The target was a response regulator transcription factor from Chloroflexota: MKFLVIEDNQQVVRDLSLCLYVRYPQSTIISTGDVEKGMGMLEIETPDLVMVDSSLPNIEILDLITRIREFSDVPLIVLSEGETDMDRARGLETGADEYVTKPFNPLELLAKIKALFRRTLGTGFALERDVYSAGRITVNLTTHEVMLSDKQIRLTPTEFRLLSELVINEGRVLTHRRLLEKVWGPEYVGDLNFTKKYIYRLRQKLGDDPDNPLIIRTERGVGYKLVRTP

The starting design was a 75-residue minibinder: SNNGAISAEELKQFKKAVKITRKIIKEDGDKLSDEELMKKITEAVAKYLKKVGDESVKRFIMDGLEMIFEILKAQ

The site centred on a target helix bearing Arg14, Ser17 and a largely hydrophobic stretch of Leu18, Cys19, Tyr21 and Val22. Pro106, Leu107 and Leu110 of another target helix extended this surface. The binder covered it with helices 1 and 3, while its N-terminal tail reached the target strand around Ile30. All structures and binding effects described here were computed, and would need experiments to confirm them. Each design was built on and compared with the reference, meaning the best design so far, initially the starting one.

With A5V, the modelled complex seemed about as tightly bound. In the binder's tail, Ala5 had rested against target Val13 and Arg14. Valine gave up that packing but kept the backbone hydrogen bond to Arg14, suggesting that the side-chain contacts contributed little. The reference stayed unchanged.

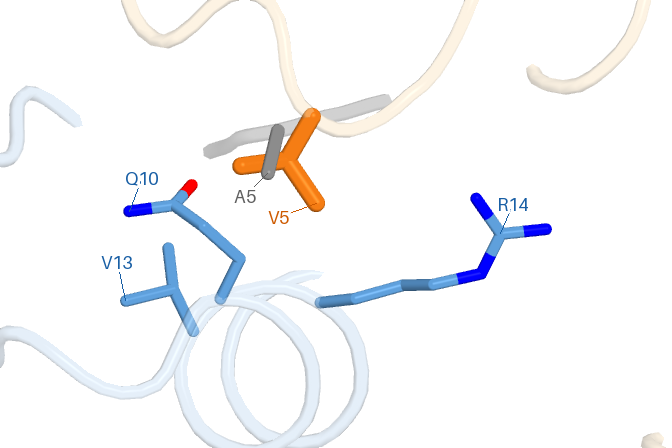
A5V beside target Gln10, Val13 and Arg14, with the old side chain gray, the new one orange and target residues blue. Only one of the repeated predictions is pictured each time, with dashes for its possible hydrogen bonds; the text follows the consensus of the predictions, so the two can differ.

One would have expected the S1D/E10L/L11F/L72F design to bind more weakly than the reference. In binder helix 1, Phe11 reached target Leu18 as well as Tyr21, but Leu10 could not reproduce the salt bridge from Glu10 to target Arg14. Binder Phe72 still met target Val22, and Asp1 found no steady partner. Losing the charge pair, along with tail hydrogen bonds, may have outweighed the added packing.

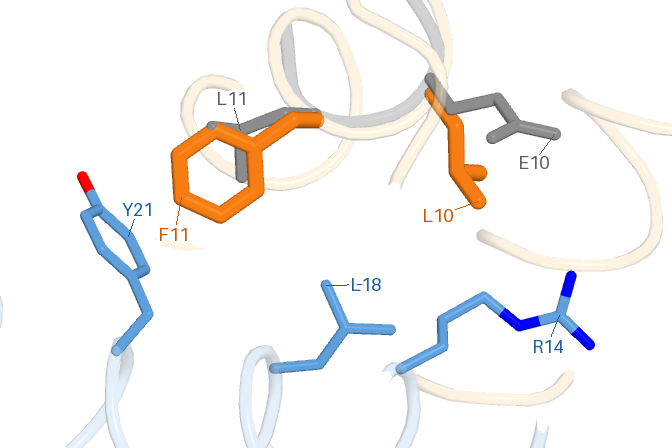
L11F and E10L near target Arg14, Leu18 and Tyr21.

The E10K/L11P/F60L/I68V design was predicted to bind far less strongly. Reversing the charge at binder position 10 removed the salt bridge to target Arg14, and Pro11, a poor helix former, only grazed target Tyr21. In helix 3, Leu60 lost target Leu18 while Val68 gained it, and the binder shifted on the site. No single substitution could be blamed.

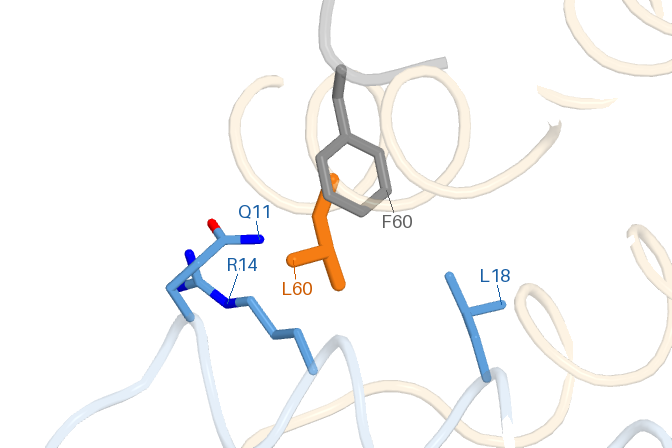
F60L with target Gln11, Arg14 and Leu18.

The K15W design's computed affinity stayed roughly level with the reference. Lys15, in binder helix 1, had donated a hydrogen bond to the backbone of target Pro25. Tryptophan instead lay against target Tyr21 and Pro25, apparently an even exchange of polar bonding for ring packing. It was not kept.

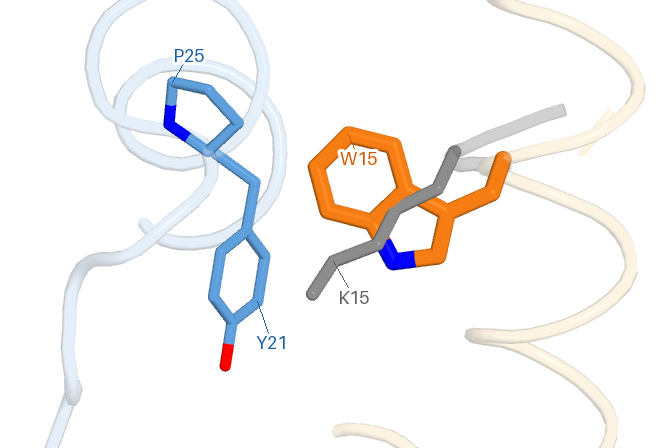
K15W alongside target Tyr21 and Pro25.

Carrying G4I/A74M, the binder was expected to attach less firmly. Its tail lost the backbone hydrogen bond from Gly4 to target Ser17, and Ile4 merely brushed target Gln10. In helix 3, Met74 retained contact with target Leu107 while Glu70 lost it. A branched side chain may have suited the tail's path poorly, though either substitution could have been responsible.

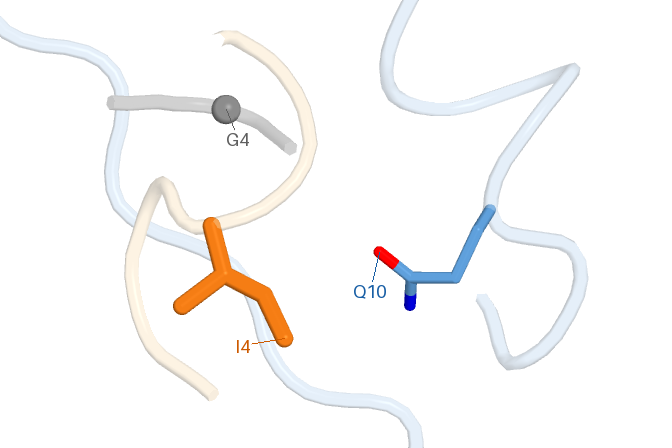
G4I near target Gln10, with the old binder laid onto the new pose.

When A5N was made, predicted binding was comparable. The binder's new amide formed hydrogen bonds with target Gln10, including its backbone, and contacts with target Val13 and Arg14 survived. Exposed polar groups already bond to water, which may explain why the additions brought no clear benefit. The starting design remained the reference.

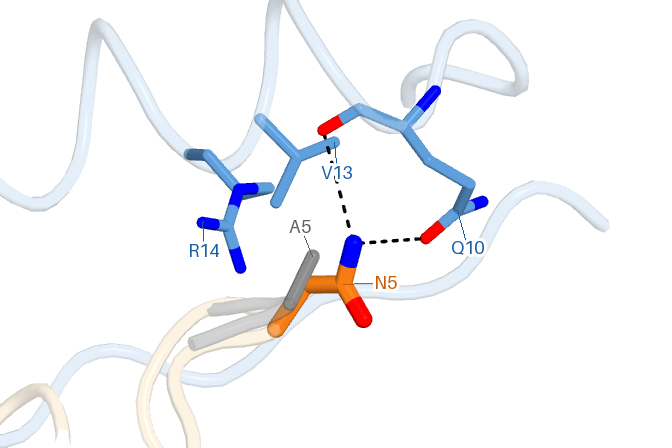
A5N with target Gln10, Val13 and Arg14, the old binder superimposed on the new pose.

With L11M, the modelled complex seemed more tightly bound. Binder Leu11 had leaned on target Tyr21, whereas methionine only skimmed target Leu18. Elsewhere, binder Val18 now met target Tyr21 and binder Gln75 met target Arg23, although the tail lost hydrogen bonds. The flexible, unbranched side chain perhaps let the helices settle differently. This design became the reference.

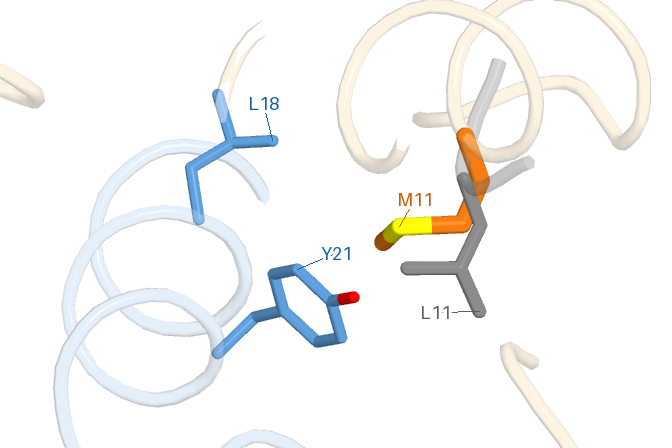
L11M beside target Leu18 and Tyr21.

One would have expected the N2P/I6V/E43A/G64N design to bind more tightly than the reference. In the tail, Val6 preserved isoleucine's contacts with target Arg14 and Leu18. Binder Asn64, in helix 3, scarcely reached target Leu18, and neither Pro2 nor Ala43, in helix 2, had a steady target partner. The contacts did not explain the gain, and all four substitutions were carried forward.

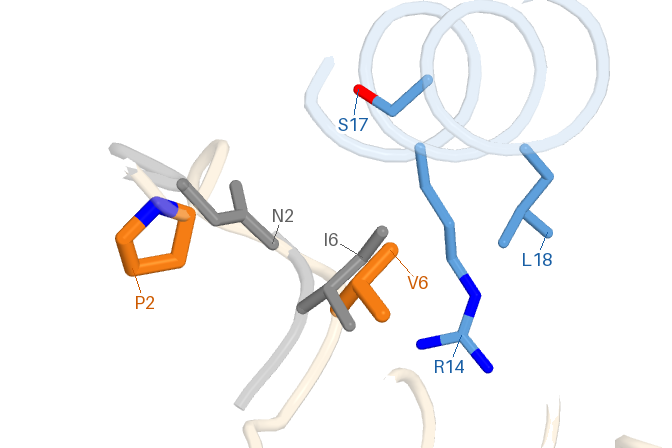
I6V and N2P shown with target Arg14, Ser17 and Leu18.

The L72Y/A74E design was predicted to bind much less strongly. At the end of binder helix 3, Tyr72 stayed on target Val22 and Glu74 pressed against target Leu107, while binder Ile71 lost target Cys19. Bringing a hydroxyl and a charge toward hydrophobic residues may have cost them hydration without supplying polar partners.

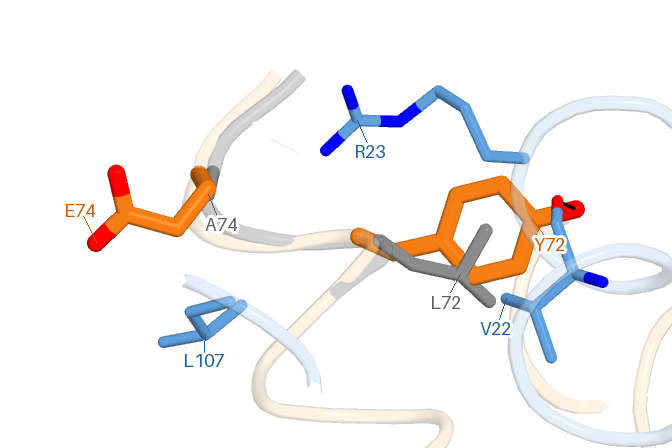
L72Y and A74E near target Val22, Arg23 and Leu107.

The M67F design's computed affinity sank far below that of the reference. In binder helix 3, phenylalanine touched the same target residues as methionine: Leu18, Cys19 and Pro106. Contacts even appeared elsewhere, so the partners alone did not explain the drop. A rigid ring plausibly fitted less well than a flexible chain where the two target helices met.

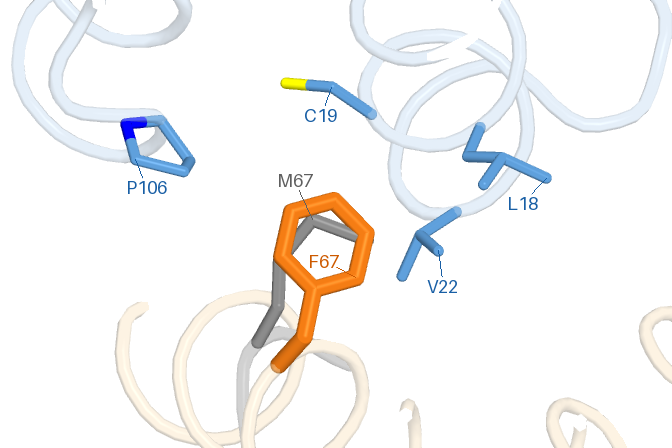
M67F among target Leu18, Cys19, Val22 and Pro106.

Carrying K15F, the binder was expected to attach far less firmly. Its Lys15 by now lay against target Tyr21, as did the replacement. That tyrosine gained binder Met11 but lost binder Val18. Since tryptophan had been tolerated here in the starting design, bulk alone was an unlikely cause; the rearranged packing after L11M may have been less accommodating.

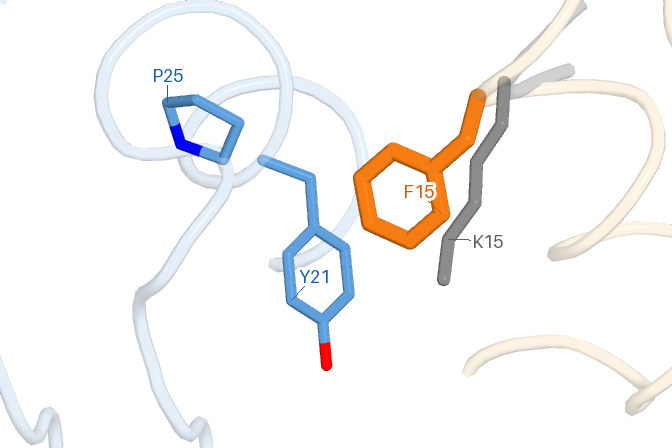
K15F next to target Tyr21 and Pro25.

When F60T/I71F was introduced, predicted binding was much poorer. Binder Thr60 traded packing against target Arg14 and Leu18 for a hydrogen bond to Arg14. Binder Phe71 left target Cys19 and Pro106 for Arg23 and Leu107. Binder Met67 and Leu72 also lost hydrophobic contacts, suggesting that one or both substitutions had disturbed the seating of helix 3.

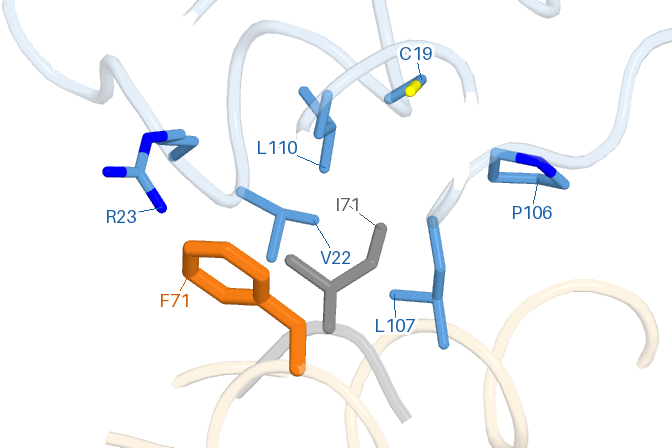
I71F with target Cys19, Val22, Arg23, Pro106, Leu107 and Leu110.

With F60L alone, the modelled complex seemed more tightly bound. Binder Leu60 kept target Leu18 and released Arg14, while binder Ala5 regained target Val13. A smaller hydrophobic side chain apparently sufficed here. The earlier design containing F60L had therefore probably suffered from its other substitutions or its different background. This design became the reference.

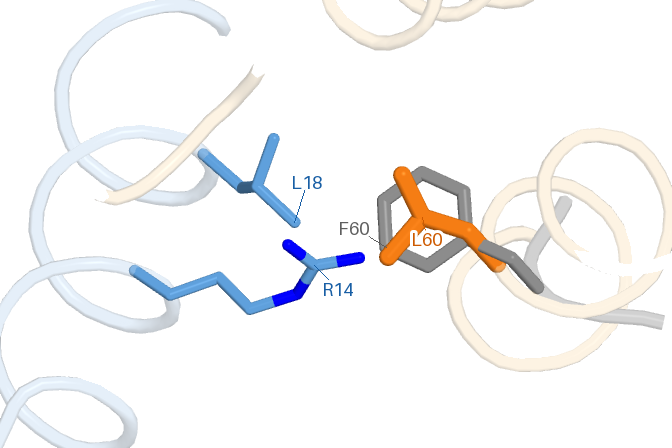
F60L beside target Arg14 and Leu18.

One would have expected the P2M/V6M/E10Y/I68Y design to bind far more weakly than the reference. The binder could not be placed reliably, so its new contacts were unknown. Removing the charge that paired with target Arg14 was one plausible cause, and enlarging binder residues 6 and 68 near the target helix was another.

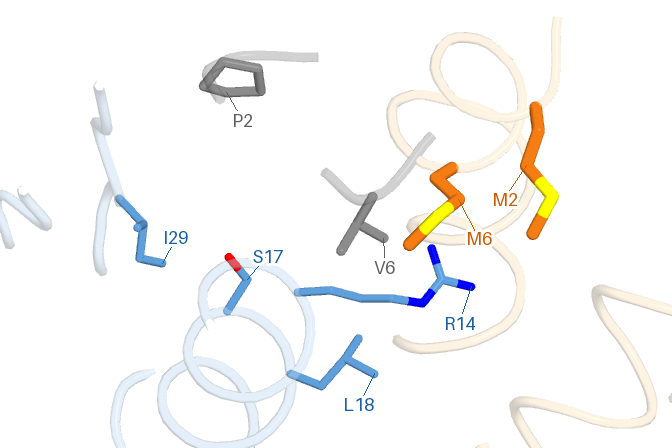
V6M and P2M laid onto the earlier design's pose, with target Arg14, Ser17, Leu18 and Ile29.

The N3W/G4P design was predicted to bind more strongly. In the tail, Asn3 had offered a hydrogen bond to target Ser17, and Gly4 had no lasting contact. Trp3 spread across target Ser17, Leu20, Tyr21, Pro25, Ser27 and Ile29. Pro4 nestled against target Val13, Ile29 and Ser31, its backbone bonding to Ser17. Binder Pro2 also met target Thr28 and formed a main-chain hydrogen bond with Ile29. Together, a broad ring and a stiffer backbone seemed to anchor the tail between helix and strand. Both substitutions entered the reference.

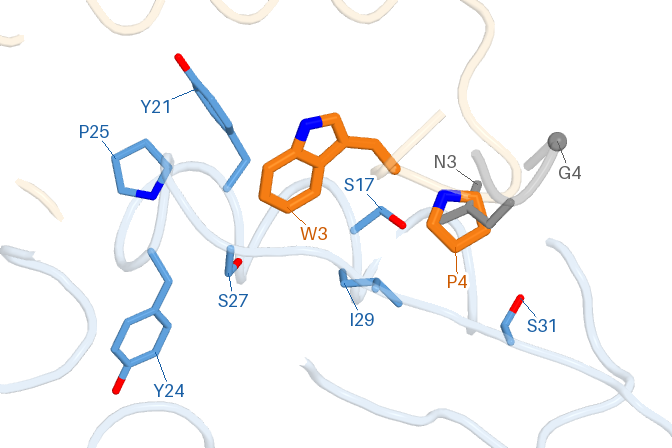
N3W and G4P with target Ser17, Tyr21, Tyr24, Pro25, Ser27, Ile29 and Ser31, the old binder laid onto the new pose.

The P4A/E70A design's computed affinity fell below that of the reference. Binder Ala4 held none of proline's contacts, and neighbouring Pro2 and Trp3 lost some packing. Binder position 70 hardly reached target Leu107 before or after. This pointed to proline as an organiser of the tail, although the two substitutions were not separated.

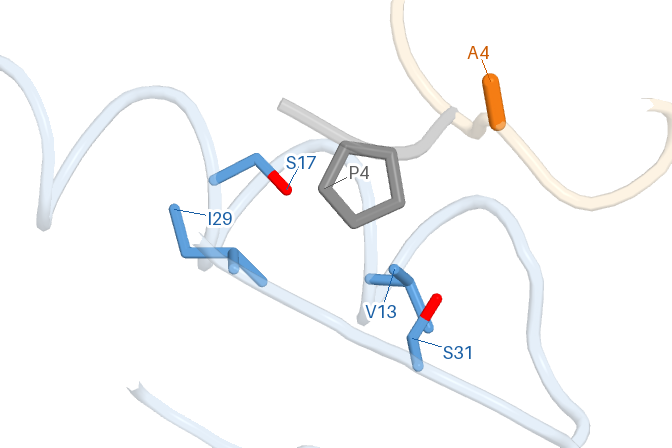
P4A near target Val13, Ser17, Ile29 and Ser31.

Carrying A5F/M11V/M67I/A74Q, the binder was expected to attach much less firmly. Its pose shifted: Phe5 left target Val13 and Arg14, Val11 left target Tyr21, and both landed on target Leu18. Binder Ile67 exchanged methionine's partners for target Leu107, while Gln74 made only glancing contact. The tail also lost its main-chain bond to target Ile29, so the combination appeared to disrupt both ends of the interface.

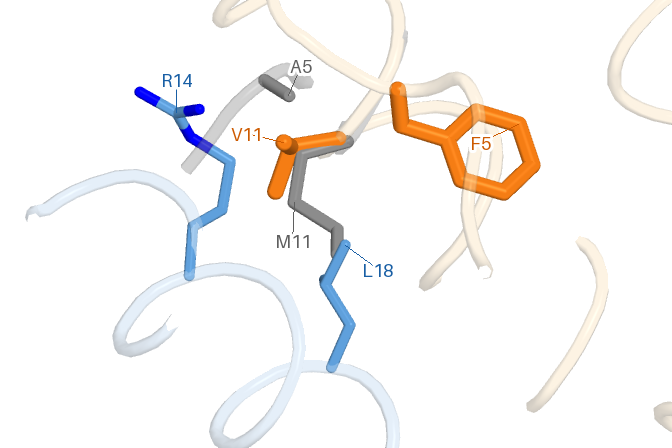
A5F and M11V with target Arg14 and Leu18, the old binder superimposed on the new pose.

The best design overall carried N2P/N3W/G4P/I6V/L11M/E43A/F60L/G64N. It had a confidently modelled interface and was predicted to bind far better than the starting design.

Its sequence was: SPWPAVSAEEMKQFKKAVKITRKIIKEDGDKLSDEELMKKITAAVAKYLKKVGDESVKRLIMDNLEMIFEILKAQ

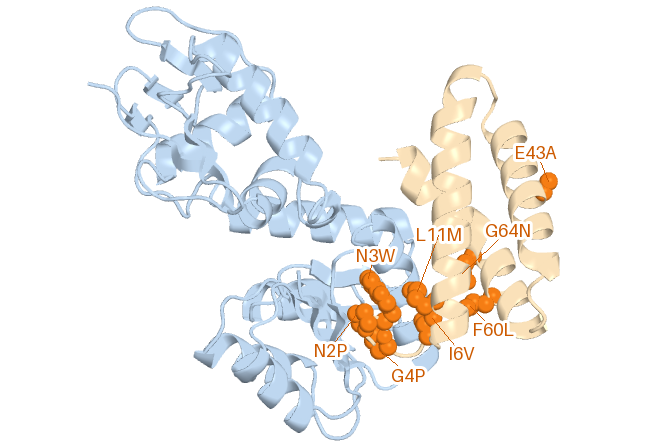
The whole final complex, with the target pale blue, the binder pale orange and side chains that differ from the start as orange spheres.

The predictions favored a binder that covered the target's hydrophobic helix face and secured its tail along the adjoining strand. In the tail, this meant an aromatic Trp3 beside a rigid Pro4, with Pro2 pairing its backbone to target Ile29 and Val6 against target Arg14 and Leu18. Binder position 5 tolerated modest changes. In helix 1, an acidic Glu10 faced target Arg14, while flexible Met11, aromatic Phe14, Lys15 and Val18 gathered around target Tyr21. Helix 3 fared best with nonaromatic hydrophobic side chains: Leu60 on target Leu18, Met67 among target Leu18, Cys19 and Pro106, and Ile71 and Leu72 on target Val22.

The clearest things to avoid were phenylalanine at binder position 67 and, in the Met11 background, at position 15. Designs that removed Glu10, put proline in helix 1, or placed larger residues at binder positions 71, 72 or 74 were also disfavored, though those substitutions were only ever tried alongside others.